# Mutating a minibinder against arsenite methyltransferase

The target was arsenite methyltransferase, an enzyme that transfers methyl groups to arsenic. The sequence used may represent just one domain of it.

Target sequence: MEKIEIERSKVCRVERAGALDISLRKLFQDPRKIVGPFVKEGMTVFDLGCGPGFFTIEMAKRVGSAGKVVAVDLQEGMLEIVKGKIRNTNLQDIIELHKCQSDKIGLSITADFILIFYMLHEVPNQSSFLKEVHGLLKPNGKVLIVEPKFHVTKDDFKKYRELLKEIGFGIVEEPNVFFSRSFLINKIA

Starting minibinder, 67 residues: MEFTEEEKEFAKKRGDQYIKFIEKYQGYNVEEMDEEEYMRFLEEALKHEKSEKSKKAIVEYLKKRLQ

The site on the target combined a helical stretch, bearing Asp21, Leu24, Arg25, Leu27 and Phe28, with loops bearing Tyr118, Lys149, Phe150, His151, Phe178 and Phe179. The starting binder met it with its first two helices and the loop between them. All structures and outcomes here were computed predictions, and none was measured at the bench.

Each trial mutated the current lead, initially the starting binder, and was compared with it.

## Trial 1

Mutating lysine 24 to histidine, in the binder's first helix, was predicted to improve binding. The lysine had formed a salt bridge with target Asp21, but it also lay near the like charge of target Arg16. The histidine made no steady contact, so relief of that repulsion may have outweighed the lost bridge. This variant became the current lead.

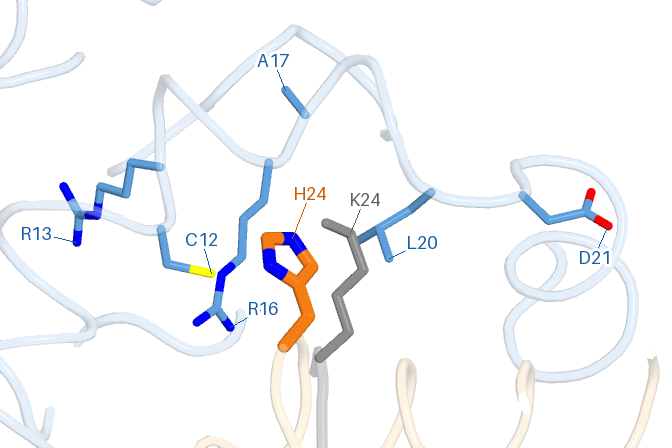
Lysine 24 to histidine near target Arg16, Leu20 and Asp21, with the old side chain gray, the new one orange and target residues blue. Dashes in these pictures mark polar contacts in a single prediction; some don't hold up in repeat predictions, and the text doesn't count them.

## Trial 2

Changing glutamine 26 to leucine, at the end of the first helix, gave a design that scored below the current lead. The glutamine had hydrogen-bonded to target Tyr118 and to the backbone of Lys149, Phe150 and Phe179. Leucine still lay against the target's three aromatic rings there, but its side chain cannot form such bonds, a likely source of the cost. The lead was unchanged.

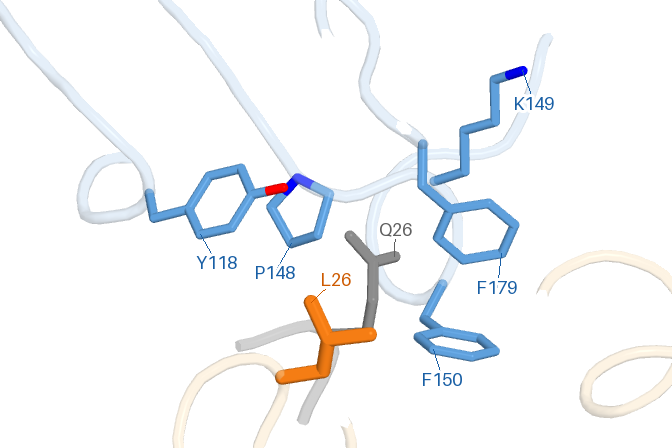
Glutamine 26 to leucine among target Tyr118, Lys149, Phe150 and Phe179.

## Trial 3

Glutamine 26 to leucine, now paired with arginine 40 to glutamate in the second helix, was predicted to be advantageous. Leu26 sat much as in trial 2, with a backbone hydrogen bond to target His151. Glu40 rested on target Phe179, which the arginine had only grazed.

Only position 40 distinguished this variant from the previous one, so the glutamate made the difference in this setting. An acid plausibly suited a surface carrying target Lys149, Lys154 and Arg181, although no salt bridge appeared in this model. Both mutations were carried forward.

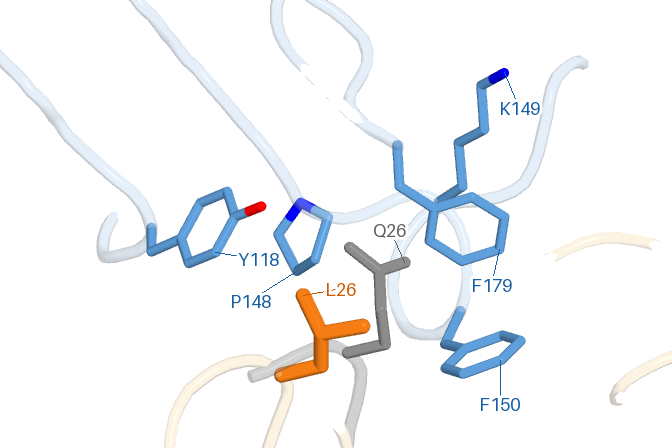
Glutamine 26 to leucine beside target Tyr118, Pro148, Phe150 and Phe179.

## Trial 4

Cutting tyrosine 18 to alanine in the first helix was predicted to be severely damaging. The ring had covered target Leu24 and Phe28, and without it the binder could not be placed with confidence. This particular lead apparently relied on that hydrophobic contact, and it kept its tyrosine.

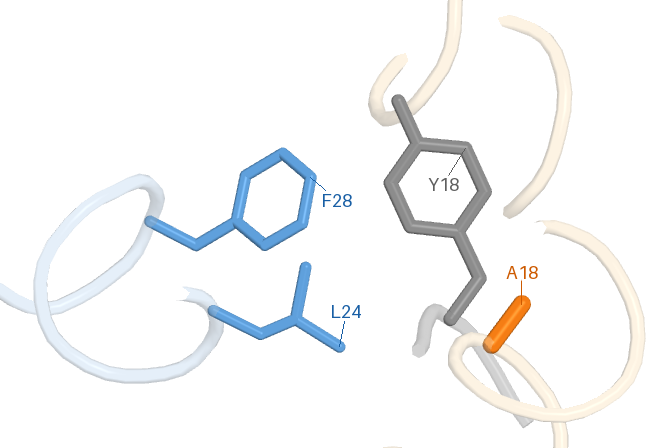
Tyrosine 18 to alanine beside target Leu24 and Phe28.

## Trial 5

Two loop mutations, asparagine 29 to serine and glutamate 32 to proline, together scored far below the current lead and were dropped. No reliable binding arrangement emerged. Neither original residue had steadily touched the target, so contacts did not explain the result. Proline restricts the backbone and may have reshaped the loop, but it was not tested alone.

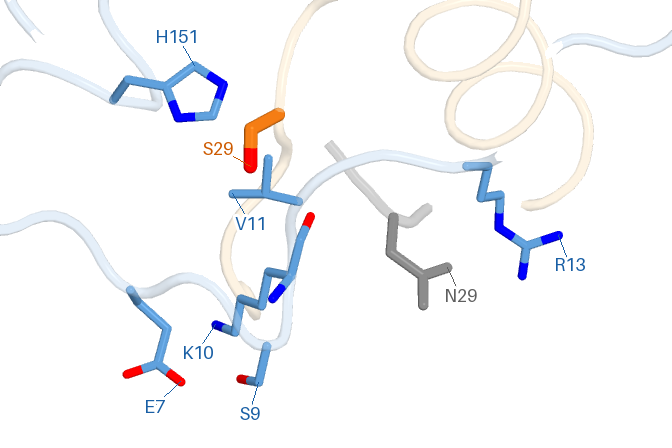
Asparagine 29 to serine, laid onto the earlier design's pose, near target Lys10, Val11, Arg13 and His151.

## Trial 6

Glutamate 23 to glutamine in the first helix, with tyrosine 28 to phenylalanine in the loop, was predicted to be tolerated, scoring about level with the current lead. Position 23 gave up only a glancing contact with target Arg13. The new ring at 28 stayed on target Phe150 and also reached His151, suggesting that the tyrosine hydroxyl was dispensable. Neither mutation was kept.

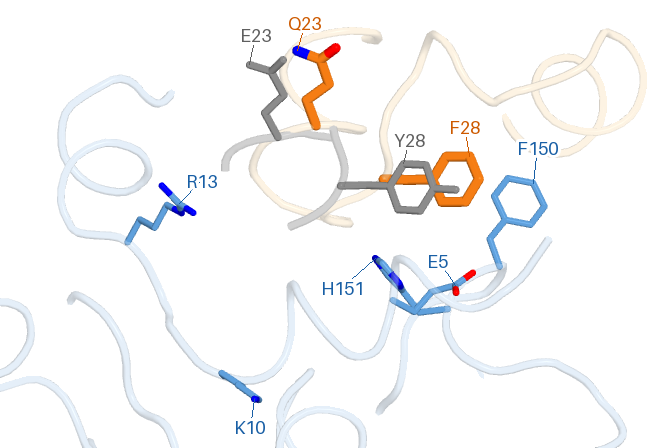
Tyrosine 28 to phenylalanine and glutamate 23 to glutamine, with target Arg13, Phe150 and His151.

## Trial 7

Tyrosine 25 to arginine in the first helix, with alanine 45 to valine in the second, was predicted to impair binding severely. The tyrosine had lain along target Arg25, and the alanine against target Phe28 and Phe178. The variant had no dependable placement and was discarded. Setting one arginine against another could have been repulsive, though the two mutations were not separated.

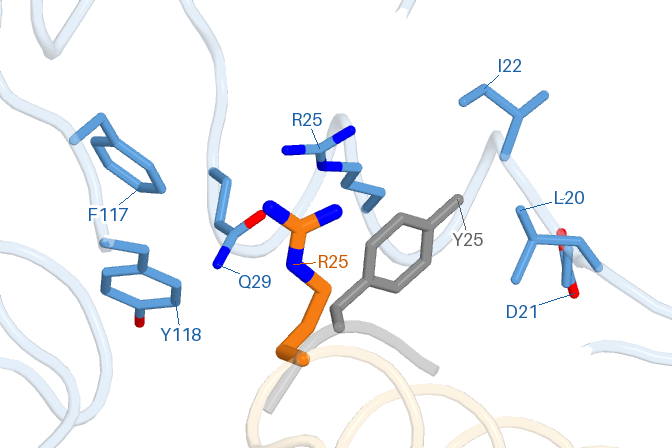
Tyrosine 25 to arginine, laid onto the earlier design's pose, near target Asp21, Arg25 and Gln29.

## Trial 8

Lysine 20 to glutamate, tyrosine 25 to leucine, glutamate 44 to aspartate and alanine 45 to valine together scored above the current lead. In the first helix, Glu20 gained a contact with target Leu24, while Leu25 took over the packing against target Arg25. In the second, the shorter Asp44 preserved the salt bridge to target Lys149 and the hydrogen bond to the Phe179 backbone. Val45 only brushed target Phe178.

The binder also shifted, bringing its Arg14 onto target Phe28 and its Gln17 onto Leu24 and Phe28, while its Tyr18 left Leu24. No single mutation could be credited, but valine at 45 was evidently acceptable in this company. All four entered the lead.

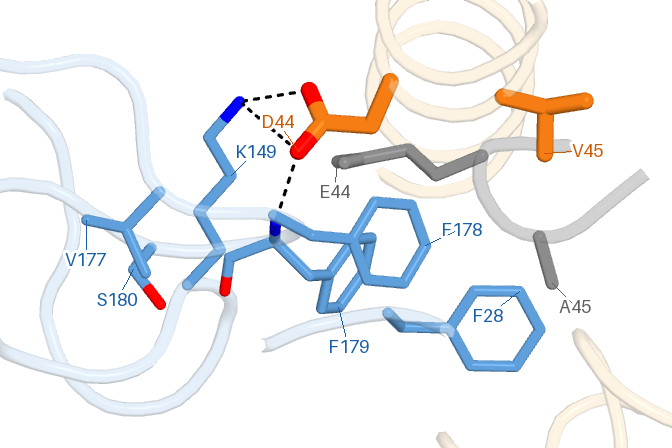
Glutamate 44 to aspartate and alanine 45 to valine, with target Phe28, Lys149, Phe178 and Phe179.

## Trial 9

Isoleucine 22 to tyrosine in the first helix, combined with tyrosine 28 to tryptophan in the loop, was predicted to impair binding. Tyr22 added target Phe150 to the existing contact with Phe179. Trp28 stayed on Phe150 and extended to target Lys10 and Val11, hydrogen-bonding to the latter's backbone. Binder Met33, however, lost its hold on Phe150, so the larger rings may have crowded that spot. The pair was not kept.

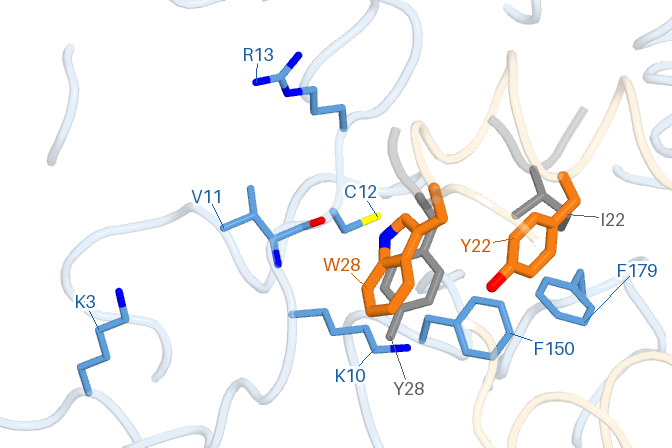
Tyrosine 28 to tryptophan and isoleucine 22 to tyrosine, with target Lys10, Val11, Phe150 and Phe179.

## Trial 10

Arginine 14 to lysine, leucine 26 to tryptophan, glutamate 37 to glycine and lysine 47 to glutamine together scored far below the current lead. Lys14 lost the arginine's packing on target Leu27 and Phe28. Trp26 kept target Tyr118 but exchanged Phe179 for Pro148 and His151. In the second helix, Gly37 left target Phe150, while position 47 remained marginal.

Losing contacts with these phenylalanines probably hurt, and glycine may have loosened the helix, but the blame could not be divided. The lead stood.

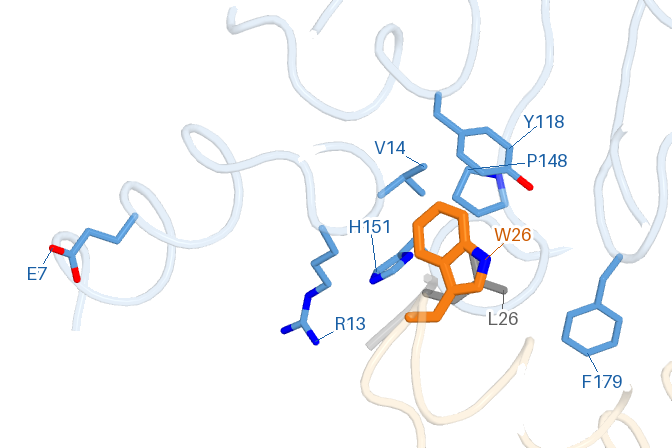
Leucine 26 to tryptophan among target Tyr118, Pro148, His151 and Phe179.

## Trial 11

Glutamine 17 to glutamate, leucine 25 to tyrosine, leucine 26 to glutamine and glutamate 40 to arginine were jointly predicted to be strongly damaging. The last three restored starting residues. Glu17 kept the same partners, Tyr25 hydrogen-bonded to target Asp21, and Gln26 regained bonds to target Tyr118 and the Phe179 backbone.

Against that, Arg40 forfeited the salt bridge that Glu40 had by then formed with target Arg181, the binder shifted, and its Met33 left target Phe150. The result fitted a preference for an acid at 40 without isolating it. None of these mutations was retained.

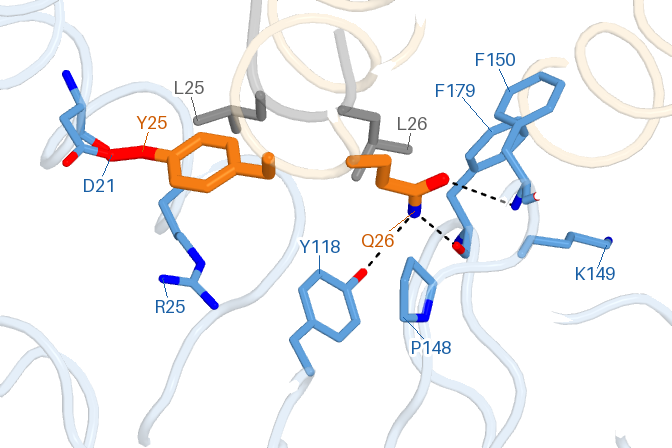
Leucine 26 to glutamine and leucine 25 to tyrosine, with target Asp21, Arg25, Tyr118 and Phe179.

## Trial 12

Glutamate 23 to methionine, alone in the first helix, was predicted to impair binding sharply, leaving the binder's position uncertain. The glutamate had no steady target partner, so contacts offered no explanation. Since glutamine had been tolerated in trial 6, polarity may have mattered more than charge here. Glu23 stayed.

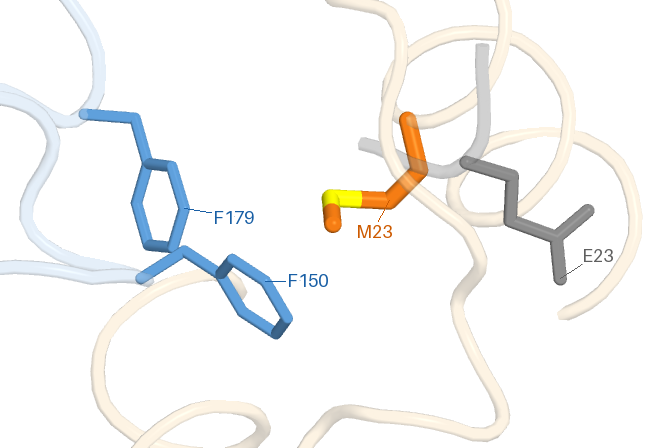
Glutamate 23 to methionine, shown with target Phe150 and Phe179.

## Trial 13

Arginine 14 to methionine with phenylalanine 21 to leucine, both in the first helix, scored below the current lead. Binder Phe21 had spanned target Leu24, Arg25, Phe28, Gln29 and Phe178, whereas leucine reached only the phenylalanines. Met14 lost target Leu27 and hardly met Phe28. Both mutations thinned the packing on the target helix, so either could have contributed, and both were dropped.

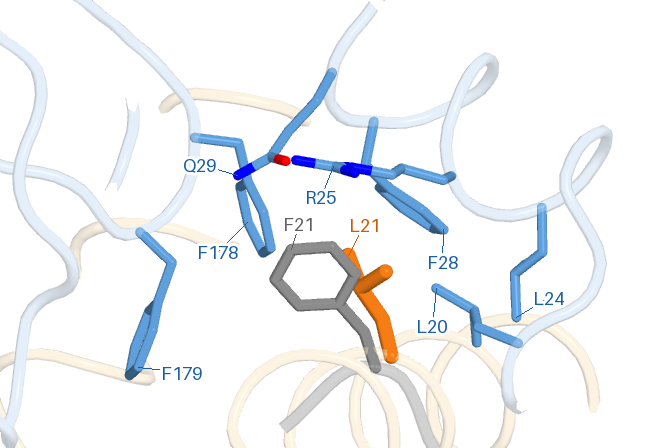
Phenylalanine 21 to leucine among target Leu24, Arg25, Phe28, Gln29 and Phe178.

## Trial 14

Histidine 24 to tyrosine, with glycine 27 to leucine at the start of the loop, was predicted to be very damaging. The histidine had just skimmed target Leu20 and the glycine had no steady partner, yet the variant found no convincing placement. Contacts did not account for this. Glycine often permits a turn at the end of a helix that leucine would strain, which is one possible explanation. The lead was unchanged.

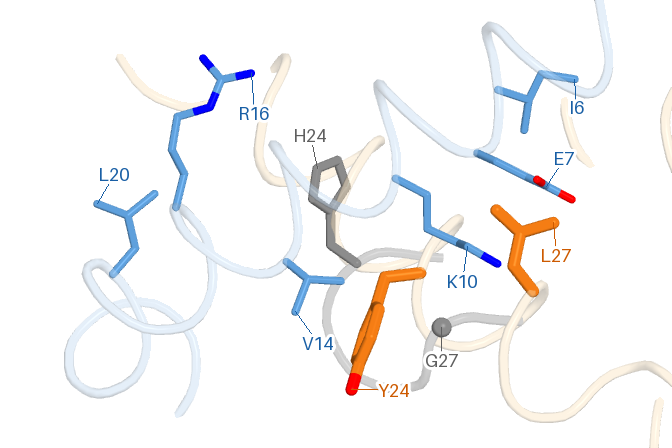
Histidine 24 to tyrosine and glycine 27 to leucine, near target Lys10, Val14, Arg16 and Leu20.

## Trial 15

Tyrosine 18 to alanine, this time with glutamate 37 to glutamine, scored above the current lead. Ala18 kept target Phe28 but gave up Phe178, which binder Val45 now packed against and binder His48 left. Gln37 stayed on target Phe150, and binder Tyr28 gained a hydrogen bond to the target His151 backbone.

The same alanine had scored very poorly in trial 4. Perhaps the shift in trial 8, which brought binder Arg14 and Gln17 onto the target helix, had made the ring dispensable, or perhaps Gln37 compensated. Both mutations were carried forward.

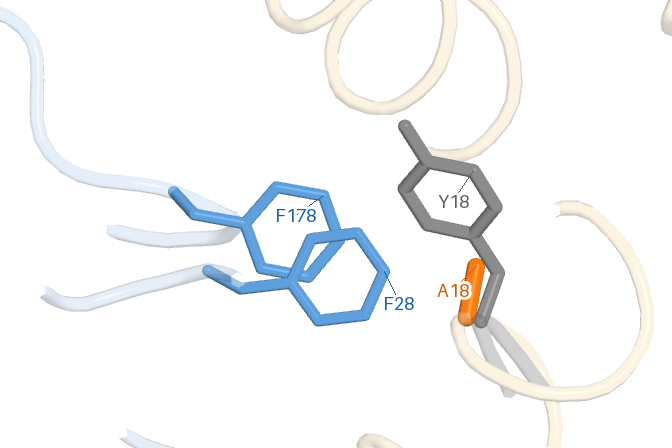
Tyrosine 18 to alanine beside target Phe28 and Phe178.

## Trial 16

Tyrosine 28 to isoleucine in the loop was predicted to be tolerated, with essentially no change. Isoleucine kept the contact with target Phe150 but lost Phe179 and the hydrogen bonds to the Lys149 and His151 backbone. Those extras apparently added little, or were offset as binder Asp44 settled against Phe179. The lead retained tyrosine.

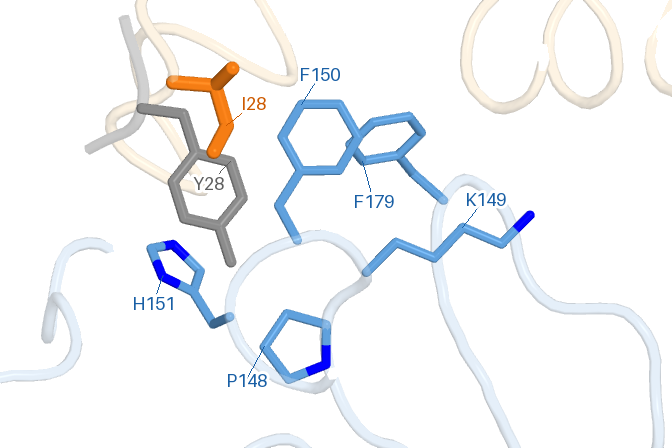
Tyrosine 28 to isoleucine beside target Lys149, Phe150, His151 and Phe179.

## Trial 17

Tyrosine 28 to histidine with glutamine 37 to leucine scored about the same as the current lead. His28 likewise held only target Phe150, while Leu37 spread from Phe150 to Lys149 and Phe179. Binder Glu40 gained a salt bridge to target Lys149, but binder Leu26 lost Phe179. The contacts seemed redistributed for no net benefit, and the pair was not adopted.

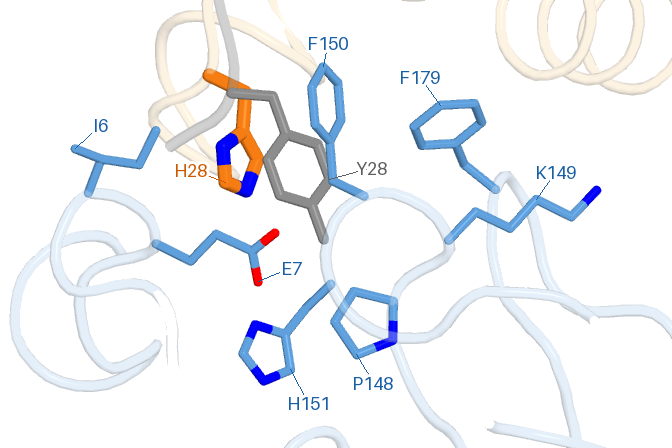
Tyrosine 28 to histidine near target Lys149, Phe150, His151 and Phe179.

## Trial 18

Leucine 25 to phenylalanine, with glutamate 36 to aspartate in the second helix, was predicted to leave binding much as it was. The new ring met the same target residues as the leucine, Asp21, Leu24 and Arg25, so its extra size seemed to buy nothing. Asp36 lost only a faint contact with target Lys154. The lead stayed as it was.

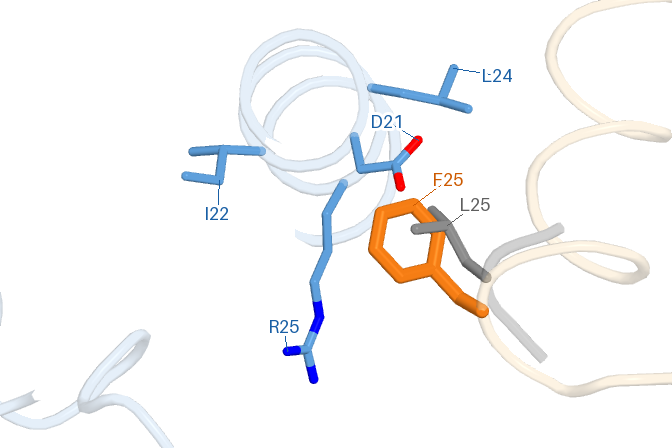
Leucine 25 to phenylalanine against target Asp21, Leu24 and Arg25.

## The final design

The best design came from trial 15. It scored far above the starting binder and had a confidently predicted interface. Its mutated positions were Ala18, Glu20, His24, Leu25, Leu26, Gln37, Glu40, Asp44 and Val45.

Final sequence: MEFTEEEKEFAKKRGDQAIEFIEHLLGYNVEEMDEEQYMEFLEDVLKHEKSEKSKKAIVEYLKKRLQ

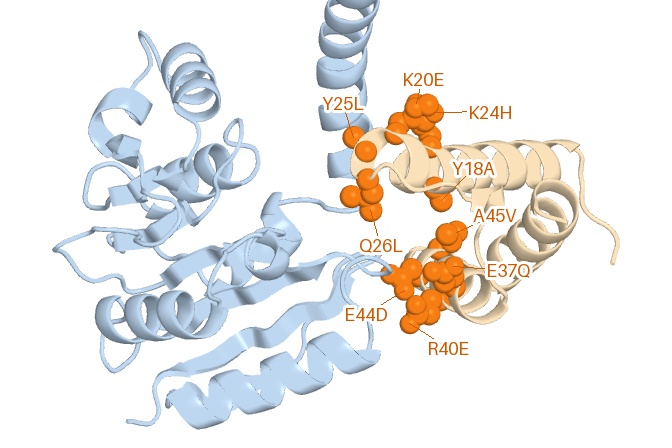
The whole final complex, with the target pale blue, the binder pale orange and side chains that differ from the start as orange spheres.

## What this target wants from a binder

The predictions favored broad coverage of the target's exposed hydrophobic residues. Binder Phe21 spanned the target helix and Phe178, flanked by Arg14 and Gln17 on target Phe28 and by a nonpolar residue at 25 along target Arg25. Binder Ile22, Leu26 and Phe41 covered target Phe179, while Tyr28, Met33 and Gln37 surrounded target Phe150. Binder position 28 accepted phenylalanine, isoleucine or histidine in place of tyrosine.

Beside this patch, the predictions favored acids. Binder Glu40 paired with target Lys154 and Arg181, and binder Asp44 with target Lys149. At binder position 24, near target Arg16, histidine was preferred to lysine.

Methionine at binder position 23 was disfavored on its own. Other changes to avoid were tested only in combination: arginine at 25, tryptophan at 26 or 28, a smaller residue at 21, replacement of Arg14 or Gly27, and proline or glycine at 32 and 37, respectively. Finally, Ala18 and Leu26 each scored poorly alone yet belonged to the best design, so the side chain favored at a position has to be judged alongside the rest of the binder.